# Replacements in a minibinder against a Nonomuraea anti-sigma factor antagonist

The target is an anti-sigma factor antagonist from Nonomuraea.

Target sequence: MIVVTLSAHMTQRRNGLVLVLKGELDFSTTPRLLEAVSDALTGGTANLLIDAGGLTFCDSHGLEGLLEAQKRINRAGGSMELAHVHGRVRRVLDLSGLGRAFTIV

Starting binder sequence: SLLDAEILVEMVFVRVLFAVMKKYKKANGGKASYSPETKEKIYNEIKARMDEEYKNASPFERRVIERDLEKLARHLKTLPQ

Modelled complex:
């Protein structure tokens, strides 16, 4: 039995490509986030909206993973936005001081 | 608040985790592939540093650290041997 603690699903929406995160974004699951971002970039995508509304847990390593994702997207000429930033994710951003590093919609 | 306390412990854990994992990866030629014995050393070193950071931990802080260490143990099992 394989337990998946982070689901990272790409979906096409009216305003572009969205990566929907569900579960826990932490030091053990950050590689899954970055794999999904790399796949999107290999497929030619430059702009990405990350929907954080399904995250039940996030730590500072997870936020550093999001920063790395943004860095990769920016290098490809695109931009990254975070959506549905609330609860724990918002508080981790506030306490870590990383909130201004992201475009939060 | 309990949420703030939890997040602060998590931030320390991540700092310790990064430092220790970077050390062992460097000592292993940049590869995150470890024997069971080395995985145990990694776990024990991280635990020891957290115990030192939180030698006067509240019961709540201890529970958070224990949860972090359980996640670490599971993660180490996923790494190549």
């Amino acid at each position: 039995m394989i337990v998946v603690t982070l689901s990272a699903h790409m979906t096409q929406r009216r305003n572009g490509l969205v990566l929907v995160l569900k579960g826990e974004l932490d030091f053990s699951t950050t590689p899954r986030l970055l794999e999904a971002v790399s796949d999107a970039l290999t497929g030619g995508t430059a702009n990405l909206l990350i929907d954080a509304g399904g995250l039940t847990f996030c730590d500072s390593h997870g936020l550093e993973g999001l920063l790395e994702a943004q860095k990769r997207i920016n290098r490809a000429g695109g931009s990254m936005e975070l959506a549905h930033v609330h609860g724990r994710v918002r508080r981790v951003l506030d306490l870590s001081g990383l909130g201004r590093a992201f475009t939060i919609v | 608040s309990l949420l703030d306390a939890e997040i602060l412990v998590e931030m320390v854990f991540v700092r310790v985790l990064f430092a220790v994992m970077k050390k062992y990866k460097k000592a292993n030629g940049g590869k995150a592939s470890y024997s069971p014995e080395t995985k145990e050393k990694i776990y024990n070193e991280i635990k020891a540093r957290m115990d030192e950071e939180y030698k006067n931990a509240s019961p709540f802080e201890r529970r958070v650290i224990e949860r972090d260490l359980e996640k670490l143990a599971r993660h180490l099992k996923t790494l190549p041997q």

All structures and binding effects here are computed predictions, and experiments might show something different.

## Design 1: E6K

The starting binder is the first parent. Its E6, in helix 1, forms a salt bridge with target R88 and is replaced by lysine. The design is predicted to bind far more weakly. No reliable bound arrangement emerges, but a likely cause is that the charge reversal turns attraction to R88 into repulsion. E6 stays.

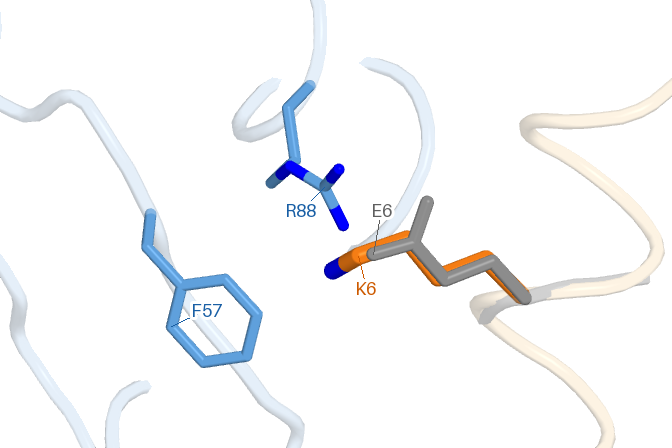
E6K overlaid on the parent's pose near target F57 and R88, with the old side chain gray, the new one orange and target residues blue. Throughout, dashed lines are the polar contacts of just the one model drawn; the text goes by what most predictions agree on, which may be fewer bonds.

## Design 2: I7V

Binder I7, in helix 1, rests against the target's helical residues R91, V92 and L95. Shortening it to valine is expected to reduce affinity. V7 still meets V92 and L95 but no longer reaches R91, suggesting that it fills this site less well. A new contact between binder R67 and target F57 apparently does not compensate, and I7 is kept.

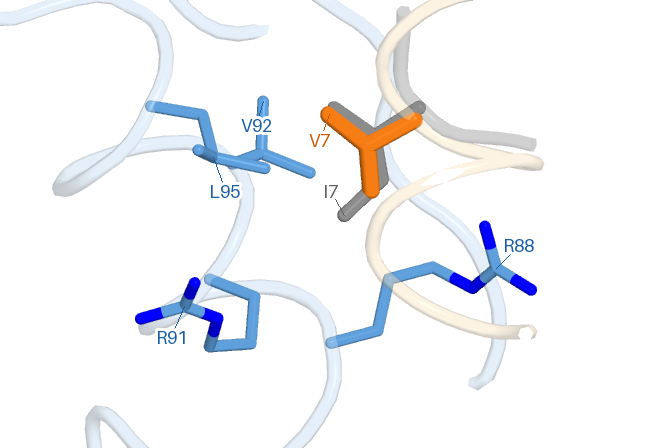
I7V beside target R88, R91, V92 and L95.

## Design 3: L3F and E10Q

Both replacements fall in helix 1. Binder L3 lies against target R88 and R91, while binder E10 touches target F57 near the similarly charged D59. With phenylalanine and glutamine in their places, predicted binding is far worse, and the binder cannot be placed with confidence. Either the bulkier ring or the lost charge could be responsible. Neither replacement is retained.

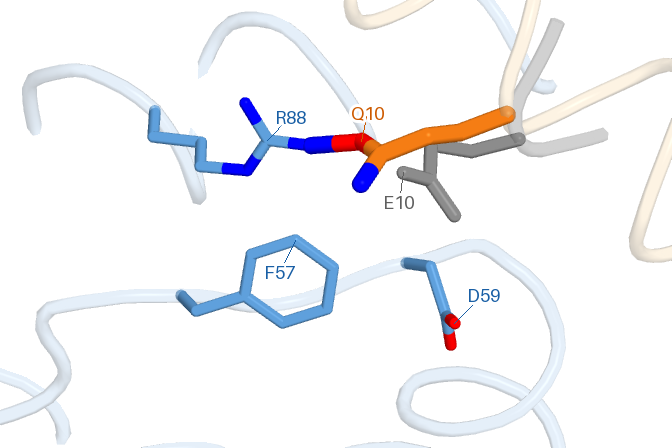
E10Q with target F57, D59 and R88.

## Design 4: E10D

Binder E10, lying against target F57 and close to the acidic D59, is shortened to aspartate. This design is predicted to bind more tightly. D10 only grazes those loop residues, and binder R67 now leans on F57. The shorter side chain plausibly eases repulsion from D59 while keeping a negative charge near target R88. The E10D design becomes the parent.

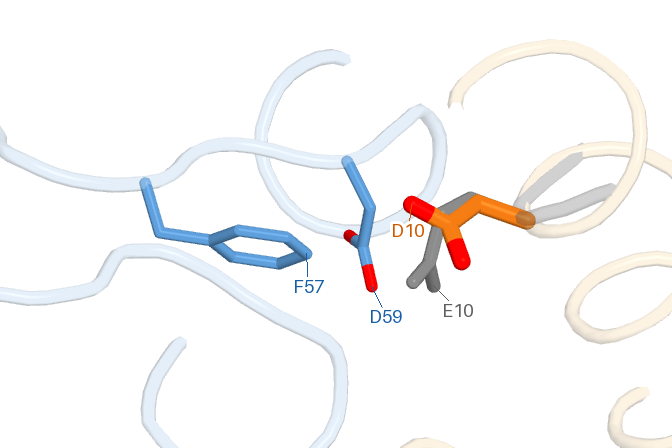
E10D next to target F57 and D59.

## Design 5: L72R

In helix 3, binder L72 contacts the ring of target loop residue F27. Arginine here is expected to reduce affinity greatly. The modelled complex is too uncertain to supply new contacts, though a long, charged side chain is probably a poor substitute for leucine in this nonpolar spot. The parent keeps L72.

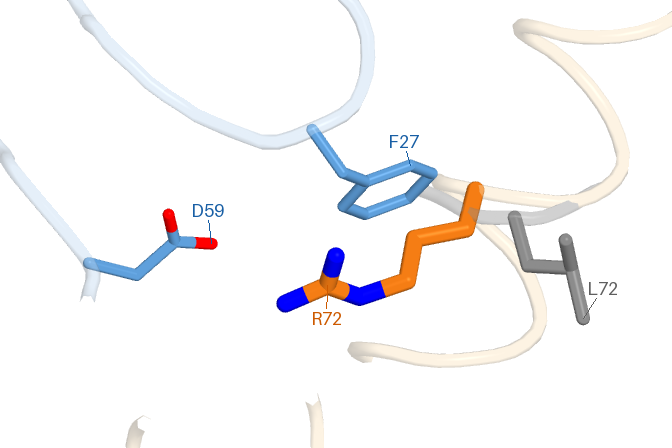
L72R overlaid on the parent's pose, with target F27 and D59.

## Design 6: D10Y and K71Y

Tyrosine replaces both binder D10, which just brushes target F57 and D59, and binder K71, which reaches from helix 3 to touch target F27 and form salt bridges with E24 and D26. The pair is predicted to bind much worse and gives no dependable pose. Tyrosine cannot supply lysine's positive charge to the acidic loop, but the bulk or lost charge at position 10 may matter too. Both replacements are dropped.

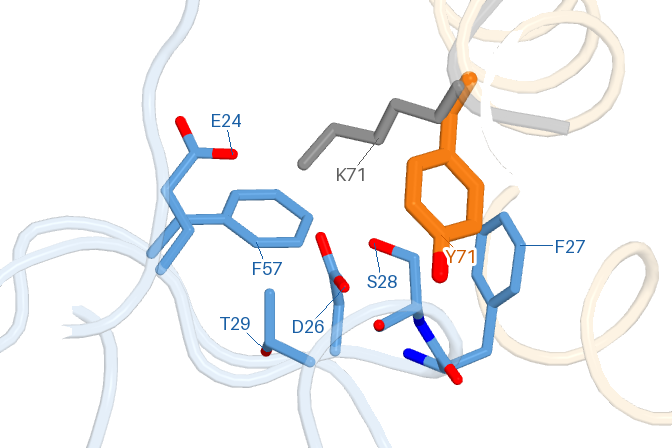
K71Y overlaid on the parent's pose among target E24, D26, F27, S28, T29 and F57.

## Design 7: H75Y

Binder H75, in helix 3, sits against target F27 and S28. Changing it to tyrosine leaves predicted affinity about the same. Y75 touches the same residues, so one polar ring seems able to stand in for another, even though binder L72 loses its contact with F27. With no clear gain, the parent is unchanged.

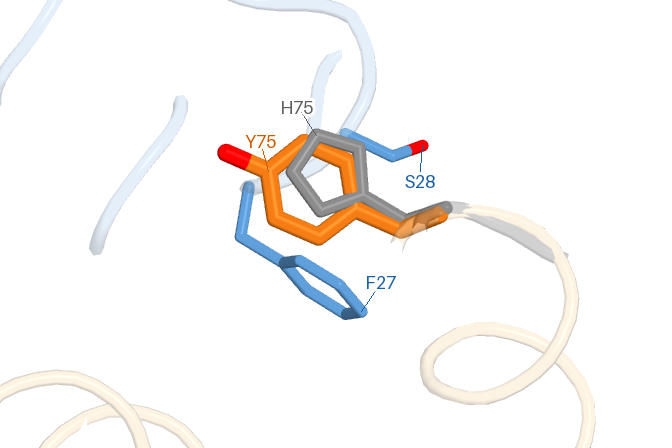
H75Y alongside target F27 and S28.

## Design 8: L17I and K71P

Binder L17 in helix 1 and K71 in helix 3 both touch target F27, and K71 also pairs with target E24 and D26. With isoleucine at 17 and proline at 71, the design is predicted to bind far more weakly. It docks differently, with I17 skimming target S96 and P71 skimming target L95. Proline removes the charge and tends to disrupt helices, making it the likelier cause, although its effect is not isolated. Neither replacement goes forward.

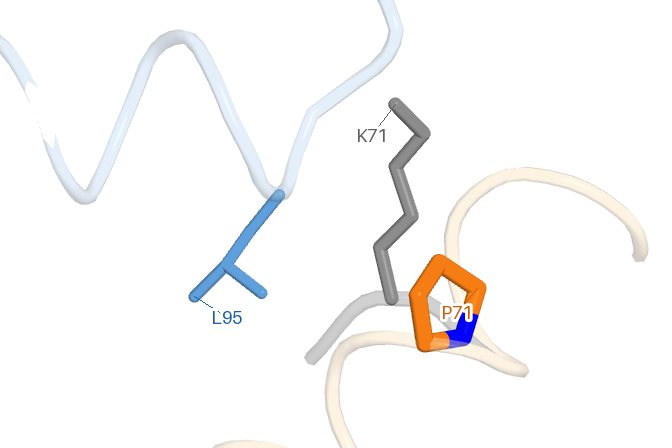
K71P near target L95, with the parent overlaid on the variant's pose.

## Design 9: M11I

Binder M11, in helix 1, lies against L95 and S96 on a target helix. Isoleucine at this position is expected to reduce affinity. I11 has the same partners, so the contacts do not explain the result. Flexible methionine may simply follow this surface better than a branched side chain does. M11 remains.

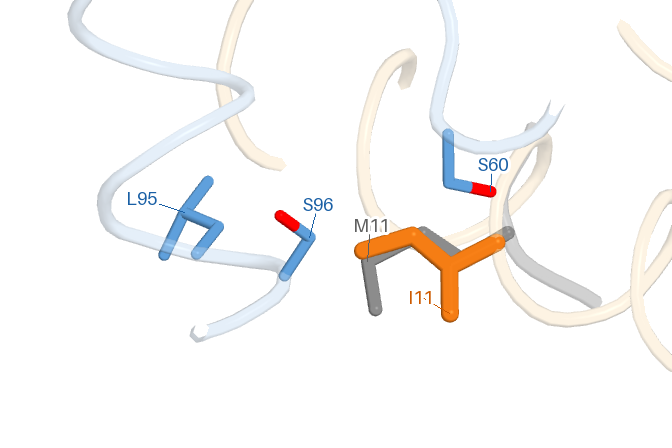
M11I with target S60, L95 and S96.

## Design 10: M11W

The same binder methionine, against target L95 and S96, now becomes tryptophan. The design is predicted to bind worse. W11 keeps those partners and adds target S60, while binder E6, D10 and F18 gain packing against target R88, F57 and F27, respectively. However, binder V14 loses target H61 and binder L72 loses F27. The large ring seems to shift the fit along the interface, trading contacts unfavorably. The parent keeps M11.

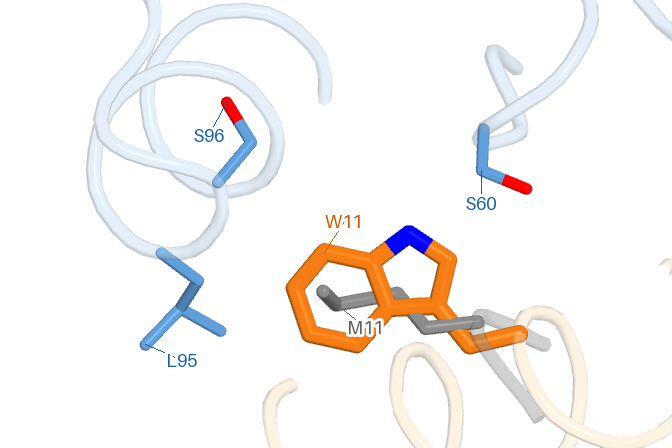
M11W beside target S60, L95 and S96.

## Design 11: F18K

Binder F18, farther along helix 1, touches target H61 and is replaced by lysine. This is expected to enhance affinity. K18 maintains the H61 contact and adds a salt bridge to target E64. Lysine probably suits the site because its hydrocarbon stem can lie against the histidine while its charged tip reaches the acid. F18K joins E10D in the parent.

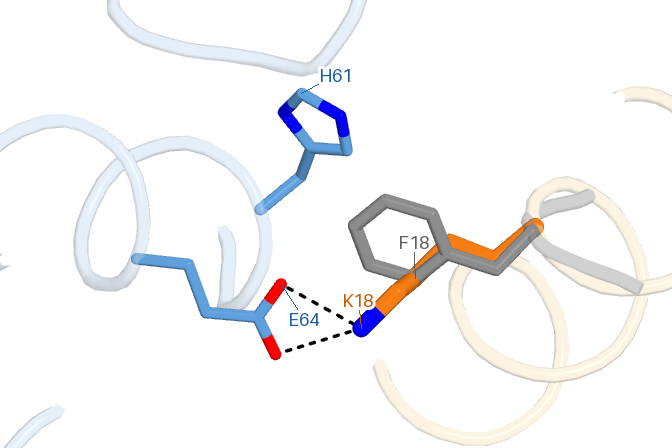
F18K with target H61 and E64.

## Design 12: M11I and H75F

Isoleucine replaces binder M11, which contacts target L95 and S96, and phenylalanine replaces binder H75, which contacts target F27 and S28. The combination is predicted to bind more weakly. Both new residues keep those partners, while binder L72 comes away from F27. M11I was unfavorable alone and could account for the decline, leaving the effect of H75F unresolved. Neither is adopted.

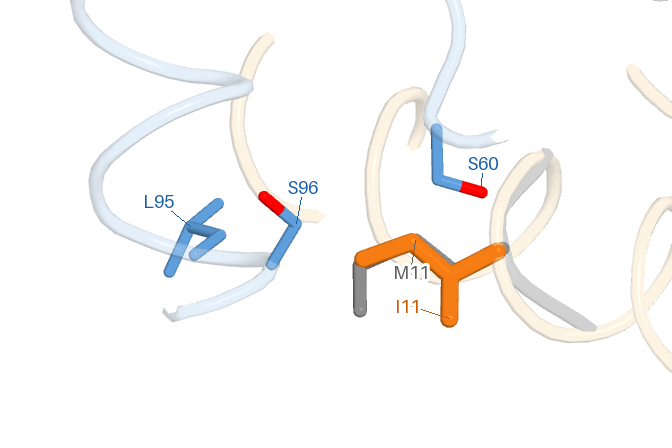
M11I in the paired design, near target S60, L95 and S96.

## Design 13: E6R

Binder E6, the salt-bridge partner of target R88, is changed to arginine. The replacement is expected to reduce affinity sharply. R6 puts its positive charge close to R88, where the parent has an attractive pair. Together with E6K, this points to charge as the problem, since lysine and arginine fare alike despite their different shapes. E6 is retained.

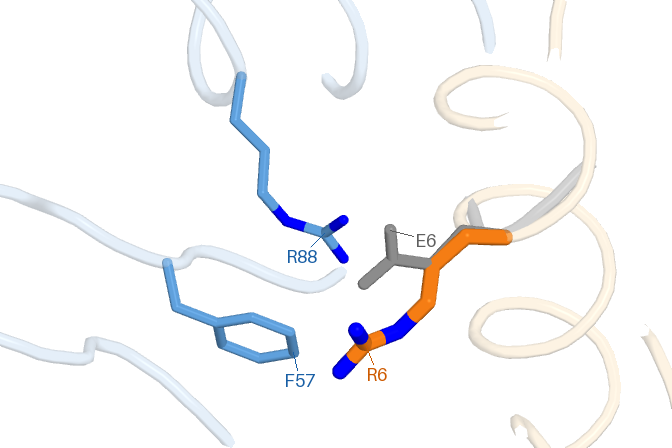
E6R next to target F57 and R88.

## Design 14: L17Y and D68M

Binder L17 rests on target F27 from helix 1, while binder D68 hardly reaches that ring from helix 3. They become tyrosine and methionine, and the design is predicted to bind better. Y17 spans target F27 and H61, and M68 settles against F27. Fuller enclosure of the phenylalanine by aromatic and nonpolar side chains is a plausible reason, though neither replacement can be credited alone. Both enter the parent.

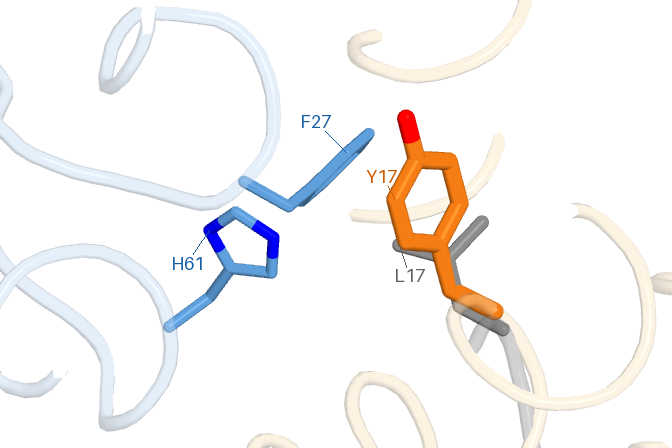
L17Y with target F27 and H61.

## Design 15: R67V and H75F

These replacements both lie in helix 3. Binder R67 touches target F57 but sits near the positive R88. Binder H75 contacts target F27 and S28 and, in this parent, hydrogen-bonds to the S28 backbone. The design is predicted to bind worse.

V67 has no consistent target partner, F75 keeps the packing without the hydrogen bond, and binder K71 loses a contact with F57. These losses may outweigh any relief of repulsion from R88, but each replacement's share is unknown. The parent stands.

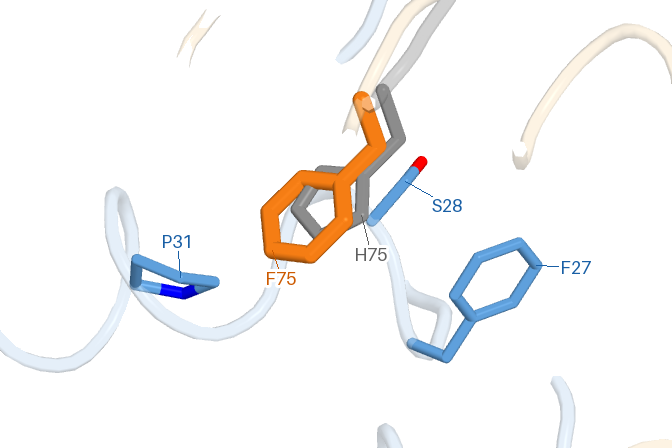
H75F beside target F27, S28 and P31.

## Design 16: D10Q and V14I

In the current parent, binder D10 forms a salt bridge with target R88, and binder V14, a helical turn away, lies against target D59 and H61. Replacing them with glutamine and isoleucine is expected to reduce affinity.

Q10 touches target F57 and hydrogen-bonds to R88, I14 adds target F27 to its partners, and binder R67 loses F57. Exchanging a charged pair for a hydrogen bond may be costly, although crowding by the larger I14 cannot be excluded. Neither replacement is kept.

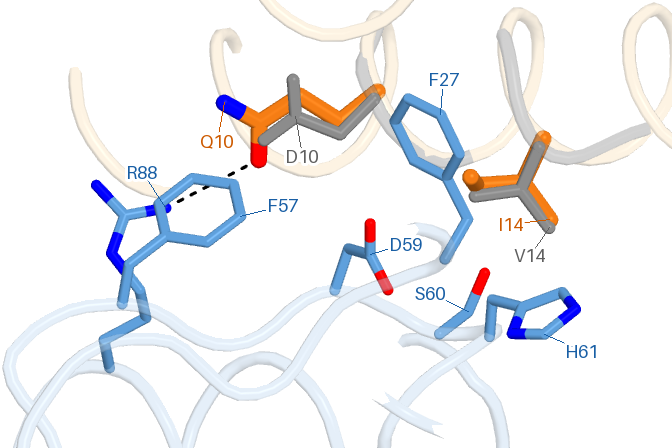
V14I and D10Q among target F27, F57, D59, S60, H61 and R88.

## The final design

The best design overall is design 14, carrying E10D, L17Y, F18K and D68M. It is predicted to bind far more tightly than the starting binder, and its interface is modelled with confidence.

Final binder sequence: SLLDAEILVDMVFVRVYKAVMKKYKKANGGKASYSPETKEKIYNEIKARMDEEYKNASPFERRVIERMLEKLARHLKTLPQ

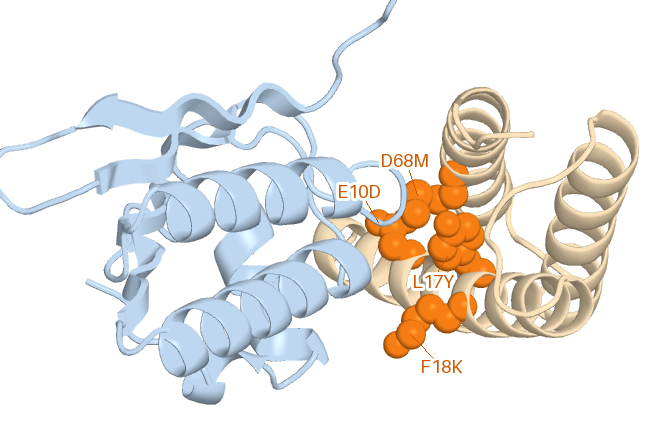
The whole final complex, with the target pale blue, the binder pale orange and the side chains that differ from the start as orange spheres.

## What this target wants from a binder

The predictions favor charges matched to the target's own. Binder position 6 should be acidic to face target R88, and position 10 does best, among the residues tried, with aspartate, which also pairs with R88 in the final model. Lysine at 18 reaches target E64. Lysine at 71 complements target E24 and D26, although it is only ever replaced alongside another residue. Binder D4 pairs with target R91 but is untested.

Around target F27, the predictions favor aromatic and nonpolar side chains from both helices: binder F13, Y17, M68 and L72, with histidine or tyrosine at 75 beside target S28. Against the target helix bearing V92, L95 and S96, they favor isoleucine at 7 and methionine at 11. Binder L3, V14 and R67 complete the interface, though their individual contributions are not isolated.

The predictions argue most strongly against a positive charge at 6, arginine at 72, the pairs that remove K71, and L3F combined with E10Q. They also disfavor trimming I7 and giving position 11 a branched or bulky side chain. Touching more of the target does not by itself improve predicted binding, as M11W shows: the side chain's shape and charge also have to suit its site.